User: What is the target, and where is its binding site?

Reply: It is a RidA family protein from unclassified Candidatus Bathyarchaeota. The site covers one face of a helix and the neighboring loops.

User: Here is the target sequence: MSRKVIAPGDLISGAVVVGNLVFTAGMTGGSGDTETQIRNTFKRLKEVLEKAGTSLENVVKATVYLKDLSDREKYLNKIWKEMFPKNPPARTCIEVGLAGDTRVEIEMVAVIPEK

And here is the starting design, a 94-residue minibinder: ETARELMERIRRLMKRYGMEDDFMMIEQYLDMDESELETEREIVEDMYEDYERELERGDDKNRRRIYQILEIIEVILRLIEALLEELRRRRRSR

Folding the sequences together gives this model.
Amino acid sequence: MSRKVIAPGDLISGAVVVGNLVFTAGMTGGSGDTETQIRNTFKRLKEVLEKAGTSLENVVKATVYLKDLSDREKYLNKIWKEMFPKNPPARTCIEVGLAGDTRVEIEMVAVIPEK
Amino acid sequence: ETARELMERIRRLMKRYGMEDDFMMIEQYLDMDESELETEREIVEDMYEDYERELERGDDKNRRRIYQILEIIEVILRLIEALLEELRRRRRSR
Repeated sequence: MSRKVIAPGDLISGAVVVGNLVFTAGMTGGSGDTETQIRNTFKRLKEVLEKAGTSLENVVKATVYLKDLSDREKYLNKIWKEMFPKNPPARTCIEVGLAGDTRVEIEMVAVIPEK
Repeated sequence: ETARELMERIRRLMKRYGMEDDFMMIEQYLDMDESELETEREIVEDMYEDYERELERGDDKNRRRIYQILEIIEVILRLIEALLEELRRRRRSR
């Protein structure tokens, strides 16, 4: 089964497609308060998913990396409900070290729907 | 100034300030379409505004770092504009 690269970079591709599955890179949202970073992370994820032929509604797995796990209750869950109002993906959310001013990083697995 | 010249200037600034890992996303900009680049411009403009507000708060220990970041961001914004103009020019010539 061949692989297709989306938004290739020198070290990291924005996403890789294998069959009908899309695996995104971990995306961040620049700087700002945590809510701003989460919303900008979703903007980047939406763009790469659309370029791969899918959308947020087809996401089946998400992994969230937070600098501070308390941000899950304070900011993430509200935005998550806005972005995934129906049939949310399986989610893992953990606290880890992130570079610089980064508060959040998210990667996703989505399905490309059949025509 | 061409997109290539702007990219090289950003790389030099990142190396000079020890920030090579901070702005790695710019290496993907050459492959982006108009919608992606407009989204990046919005994000980078938000970053610029956030850092400007931080300078107004007057934390002397961070001022030099913030000025270095703002210098890089200004060139990134010019790069995005140059790339958007090139894509719009190609669309008009069809």

How should I read the effects of mutating the binder?

Reply: Both the structures and the outcomes at the interface are computed, not measured. Each candidate is built on and compared with the incumbent, the leading design up to that point.

User: Take D31S with E40S. Binder Asp31, in helix 2, touches target Pro8 and hydrogen-bonds through its backbone to target Lys51. Binder Glu40, in helix 3, forms a salt bridge with target Arg44.

Reply: The pair is disfavored by the calculation, and no reliable pose emerges. Serine cannot replace the charge pairing with target Arg44, which may matter, though either mutation could be responsible.

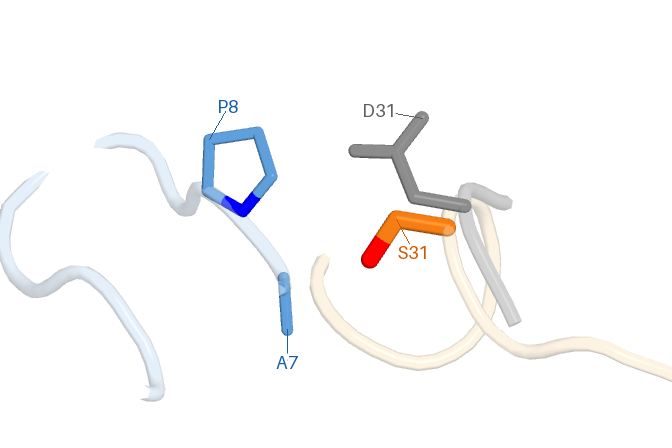
D31S near target Ala7 and Pro8, overlaid on the earlier pose, with the old side chain gray, the new one orange and target residues blue. These views use one predicted model apiece and draw its polar contacts as dashes; only those that persist from model to model count as bonds in the text.

User: What about M47K and D50S, in helix 3? Met47 rests against target Gly30 and Ser31, while Asp50 touches target Gly32 and hydrogen-bonds to its backbone.

Reply: Predicted binding is reduced, with the placement uncertain. Lysine may put a charge where the glycine-rich loop suits a nonpolar neighbor, but the two effects are not separated.

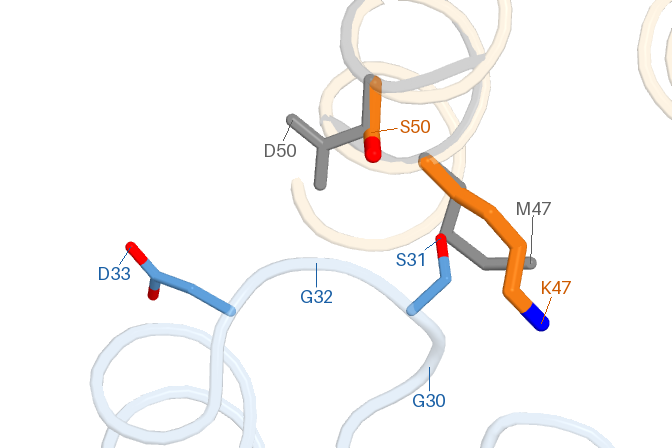
M47K and D50S, overlaid on the earlier pose, beside target Gly30 through Asp33.

User: And Q28E with L87V? Binder Gln28 hydrogen-bonds to the backbone of target Ile12; Leu87, in helix 4, has no lasting target contact.

Reply: This is predicted to be damaging, and the binder's position is unresolved. Glutamate lacks glutamine's hydrogen-bond donor, while valine could weaken the helix.

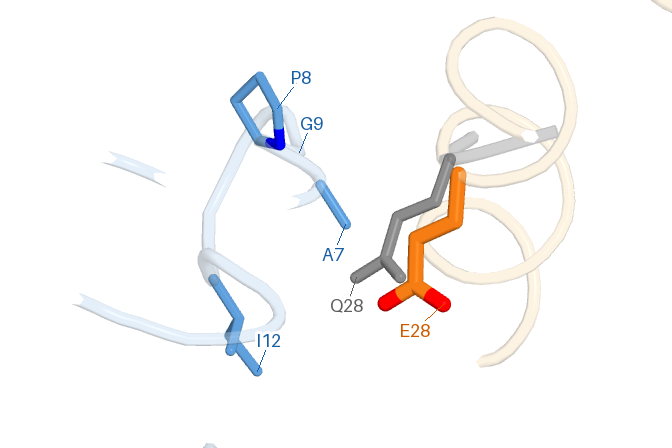
Q28E, overlaid on the earlier pose, near target Pro8, Gly9 and Ile12.

User: M24G and I43L? Met24, in helix 2, touches target Leu11, and Ile43, in helix 3, lies against target Asn40 and Arg44.

Reply: The calculation disfavors them and finds no dependable arrangement. Glycine removes a nonpolar side chain and tends to loosen helices, and leucine's different branching may fit less well.

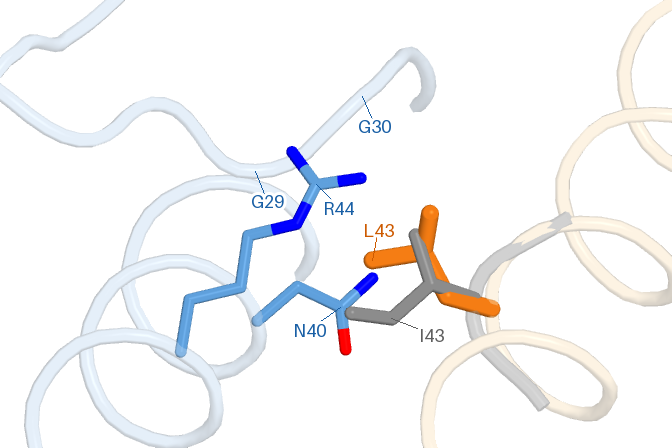
I43L, overlaid on the earlier pose, near target Gly30, Asn40 and Arg44.

User: Consider E36S with E40W. Binder Glu36 touches target Glu47, a like charge, and forms a salt bridge with target Lys51. Binder Glu40 pairs with target Arg44.

Reply: Predicted binding is reduced, without a trustworthy pose. Losing both salt bridges plausibly outweighs any relief of repulsion. The starting design remains the incumbent.

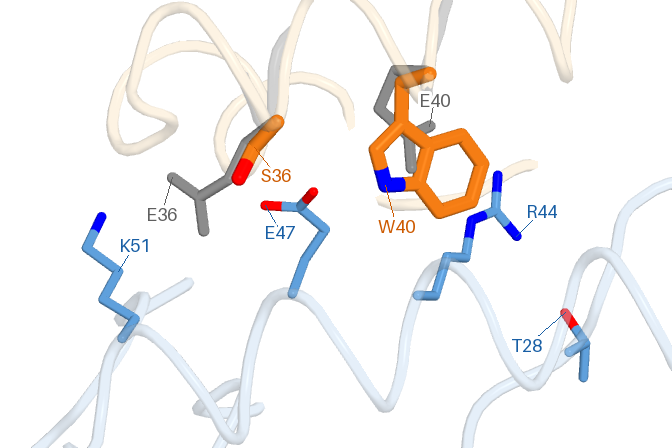
E36S and E40W, overlaid on the earlier pose, near target Arg44, Glu47 and Lys51.

User: How about M19Q and Y51N? Binder Met19 has no regular target contact. Tyr51, in helix 3, touches target Ser31 and hydrogen-bonds to target Asp101.

Reply: The pair is predicted to be advantageous and becomes the incumbent. Binder Asn51 hydrogen-bonds to target Ser31, and Gln19 grazes target Asp101. Binder Asp21 now touches target Ala99, and binder Asp22 bonds to the backbone of target Asp101 despite their like charges, while binder Glu36 loses its salt bridge. Replacing the bulky ring may let helix 2 settle against these loops, though credit belongs to the pair.

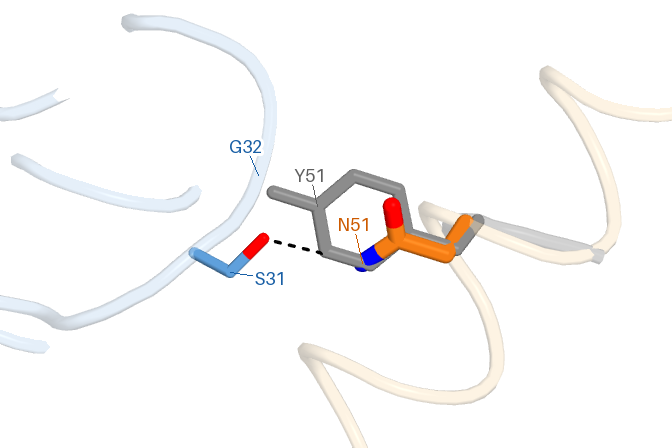
Y51N beside target Ser31 and Gly32, with the old binder overlaid on the new pose.

User: E36V with R65Q? Binder Glu36 touches target Glu47 and Lys51, and Arg65, in helix 4, forms a salt bridge with target Asp101.

Reply: Predicted binding is sharply reduced, and the pose is doubtful. Glutamine gives up the positive charge facing target Asp101, and valine is a poor helix former; either could contribute.

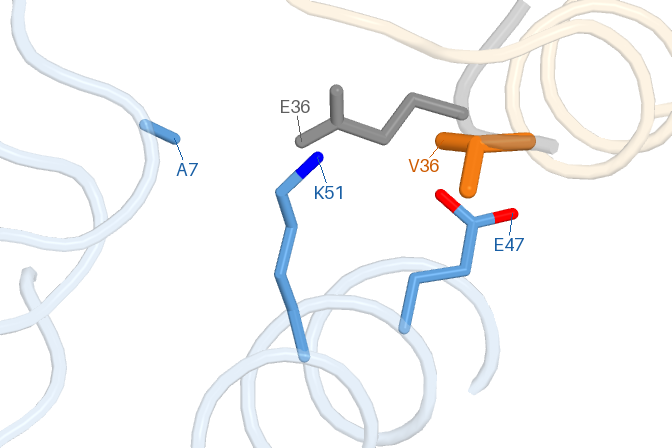
E36V near target Ala7, Glu47 and Lys51.

User: E54M with R65K? Glu54, in helix 3, has no persistent target contact, while Arg65 pairs with target Asp101.

Reply: This candidate is favored by the calculation and takes over as incumbent. Lys65 preserves the salt bridge, and Met54 lies against target Gly32 and Asp33. The gain may come from swapping an acid near an acidic loop for a neutral side chain that covers it, though neither mutation is tested alone.

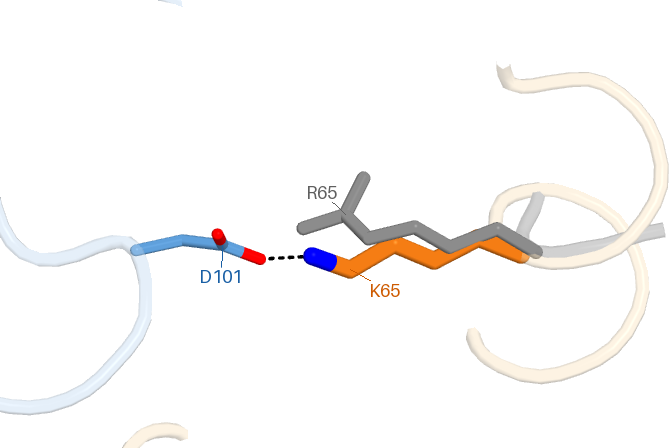
R65K beside target Asp101.

User: D46S and K65Y? Binder Asp46 forms a salt bridge with target Lys43, as Lys65 does with target Asp101.

Reply: They are predicted to be very damaging, leaving no credible pose. Neither replacement is charged, so losing those pairings is the likely cause.

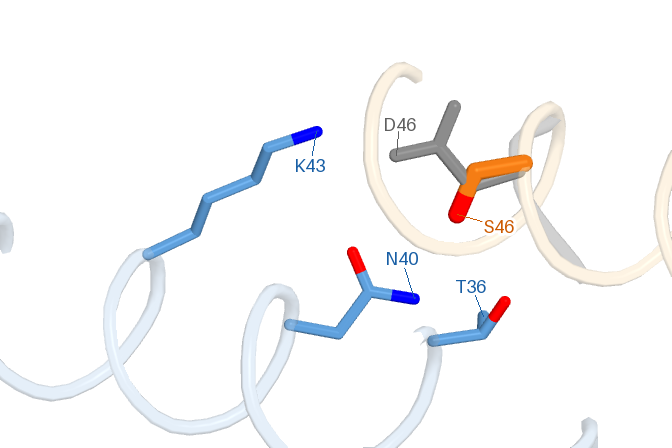
D46S, overlaid on the earlier pose, near target Thr36, Asn40 and Lys43.

User: What of E36L and E40Q? Binder Glu36 sits against target Glu47, and Glu40 pairs with target Arg44.

Reply: The calculation strongly disfavors this pair and cannot place the binder reliably. Glutamine keeps roughly glutamate's shape without its charge, hinting that the charge matters, although leucine may also fit poorly.

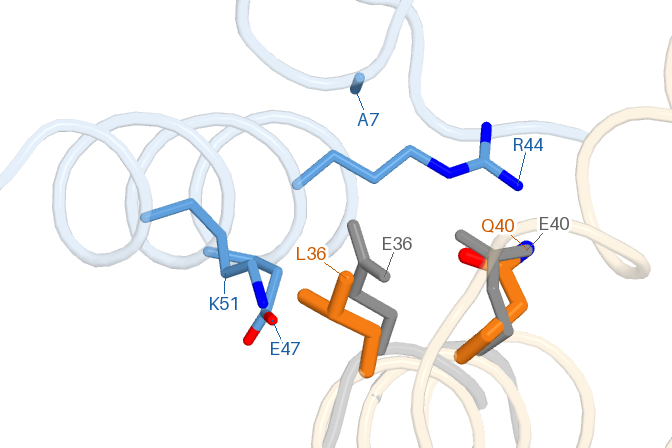
E36L and E40Q, overlaid on the earlier pose, near target Arg44, Glu47 and Lys51.

User: E42S with D46Q? Both original residues, a turn apart in helix 3, form salt bridges with target Lys43.

Reply: Predicted binding is greatly reduced, and no clear pose results. The lysine loses these acidic partners, and neutral polar groups are probably weak substitutes.

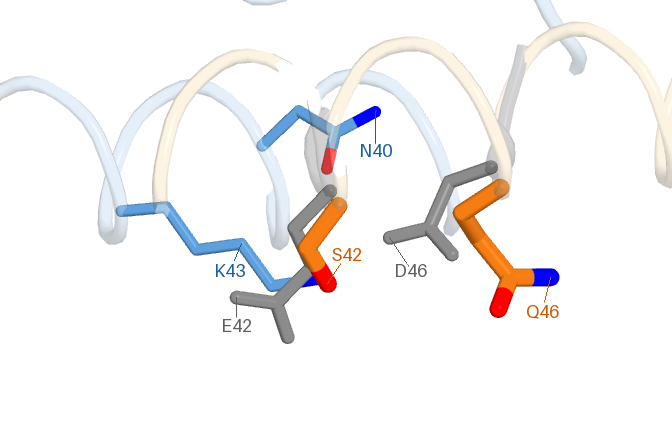
E42S and D46Q, overlaid on the earlier pose, near target Asn40 and Lys43.

User: D22W and M47E? Binder Asp22 is near the like charge of target Asp101, and Met47 covers target Gly30 and Ser31.

Reply: This is predicted to be highly damaging, with an uncertain arrangement. Both charged replacements for Met47 occur in disfavored pairs, suggesting that a nonpolar side chain suits this spot, but tryptophan's bulk could also interfere.

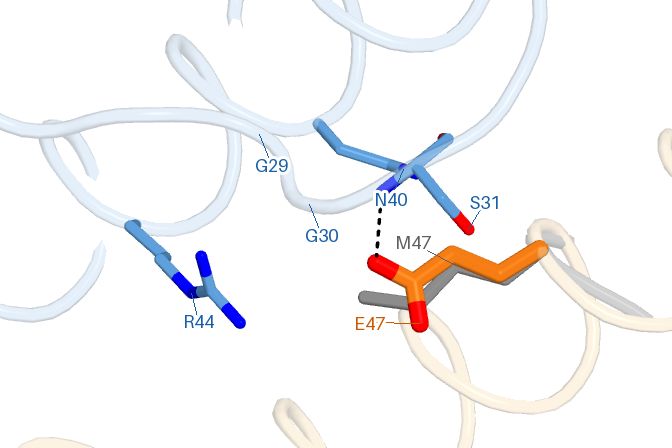
M47E near target Gly30, Ser31, Asn40 and Arg44.

User: D22F with S35R? Binder Asp22 neighbors target Asp101, and Ser35, in helix 3, hydrogen-bonds to target Glu47.

Reply: The candidate is disfavored by the calculation. Phe22 touches target Gly30, Ser31 and Asp101, and Arg35 forms salt bridges with target Glu47 and Glu50. However, binder Asp33 loses its salt bridge to target Lys51, along with its repulsive approach to target Glu47, and binder Glu36 stops touching that glutamate. The larger side chains may displace this edge of the binder, but the contacts do not fully explain the result.

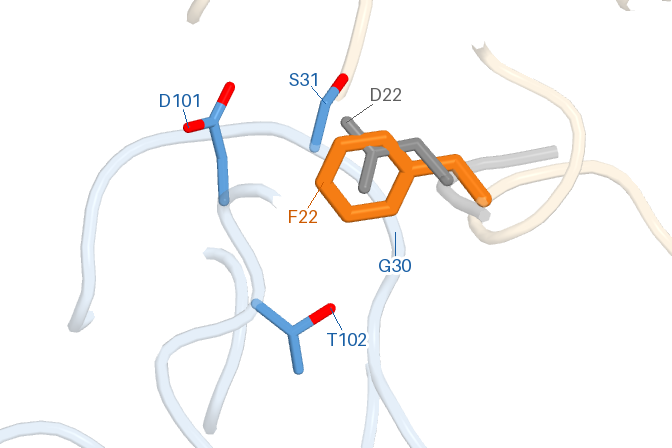
D22F near target Gly30, Ser31, Asp101 and Thr102.

User: E40R and I69F? Glu40 pairs with target Arg44, and Ile69, in helix 4, just brushes target Ser31.

Reply: Predicted binding is much reduced, with no settled pose. Arginine facing arginine probably turns attraction into repulsion, and phenylalanine may add crowding.

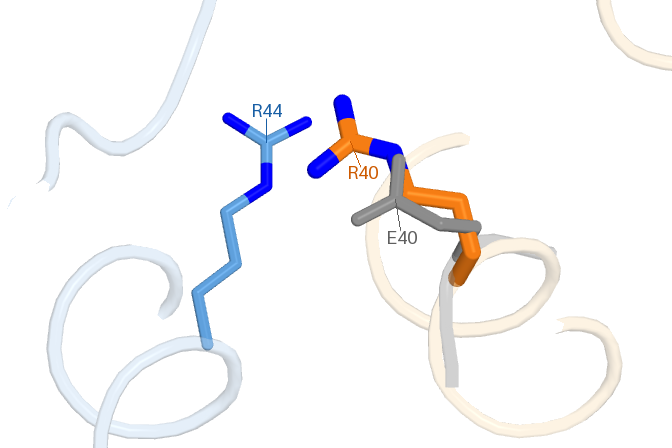
E40R, overlaid on the earlier pose, beside target Arg44.

User: E36A with D50S? Binder Glu36 lies against target Glu47. Asp50 touches target Gly32 and Thr36 and hydrogen-bonds to the backbone of target Asp33, another acid.

Reply: Predicted binding is greatly improved, making this the incumbent. Ala36 touches target Glu47 and hydrogen-bonds to it through its own backbone. Ser50 keeps the backbone bond to target Asp33 and adds a hydrogen bond to target Thr36. Binder Phe23 gains contact with target Ser31, while binder Thr39 no longer nestles against target Glu47.

Both mutations remove an acid facing an acid, which probably eases repulsion. Earlier candidates with D50S or a neutral residue at binder position 36 may have been held back by their other mutations, though the backgrounds also differ.

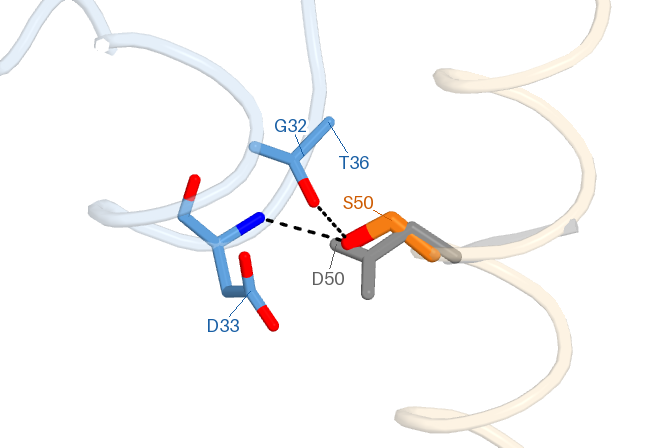
D50S beside target Gly32, Asp33 and Thr36.

User: E40R with S50N? Glu40 pairs with target Arg44, while Ser50 hydrogen-bonds to target Thr36 and the backbone of target Asp33.

Reply: These are strongly disfavored by the calculation, and the placement is unreliable. Charge reversal is again a likely cause, so the result says little about asparagine itself.

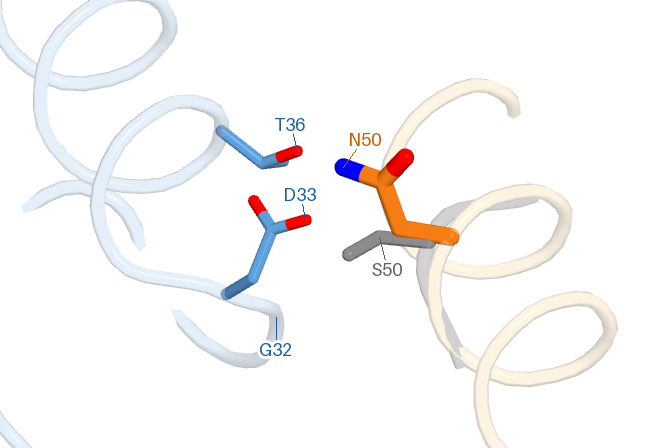
S50N, overlaid on the earlier pose, beside target Gly32, Asp33 and Thr36.

User: Q28N and I43N? Binder Gln28 now has no consistent target contact. Ile43 lies against target Asn40, Lys43 and Arg44, with a backbone hydrogen bond to that asparagine.

Reply: The pair is predicted to be severely damaging. Binder Asn28 skims target Gly9, and binder Asn43 adds a hydrogen bond to the backbone of target Asn40 but loses contact with target Arg44. Binder Phe23 leaves target Ser31, and binder Glu42 loses its salt bridge to target Lys43. An extra hydrogen bond seemingly cannot replace isoleucine's nonpolar fit, though Q28N may contribute.

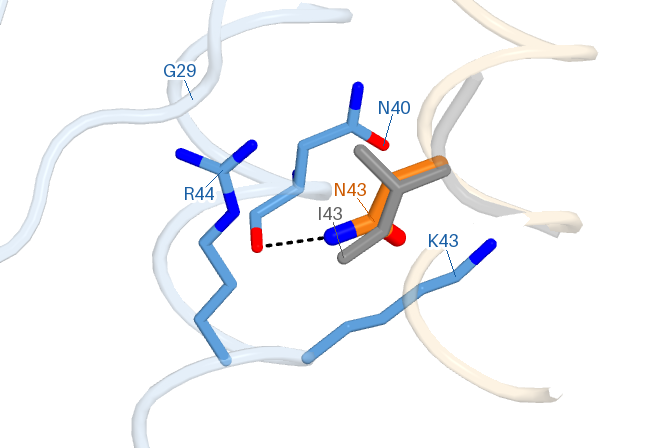
I43N near target Gly29, Asn40, Lys43 and Arg44.

User: Which design comes out best, and what does this target want?

Reply: The best carries M19Q, E36A, D50S, Y51N, E54M and R65K. Its predicted binding is greatly improved over the start, and its modelled interface is confident.

Its sequence is: ETARELMERIRRLMKRYGQEDDFMMIEQYLDMDESALETEREIVEDMYESNERMLERGDDKNRRKIYQILEIIEVILRLIEALLEELRRRRRSR

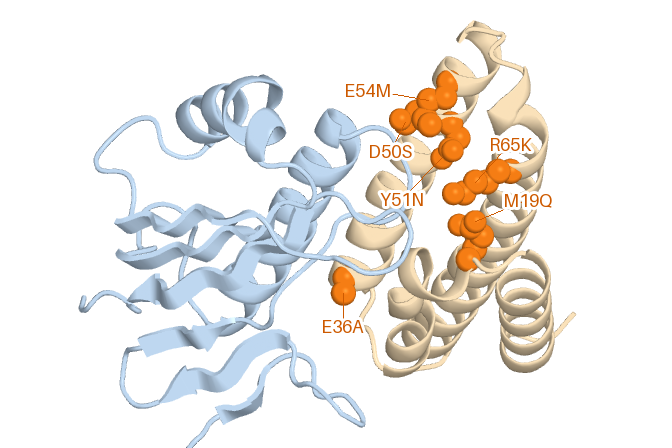
The whole final complex, with the target pale blue, the binder pale orange and side chains that differ from the start as orange spheres.

Reply: Because the mutations come in pairs, the preferences at single positions are inferences. Binder helix 3 carries most of the interface. The predictions favor acids there opposite the target's basic residues: Glu40 for target Arg44, and Glu42 and Asp46 for target Lys43. From helix 4, they favor a positive residue at position 65 facing target Asp101.

They also favor nonpolar Ile43 against the target helix, Met47 and Met54 along the glycine-rich loop, and compact, polar Ser50 and Asn51 bonding to target Thr36 and Ser31. Near target Glu47, the small binder residues Ser35 and Ala36 fare best.

The predictions argue against neutralizing or reversing the salt bridges to target Lys43, Arg44 and Asp101, keeping acids at binder positions 36 and 50, placing a charge at 47, or putting a large aromatic ring at 22.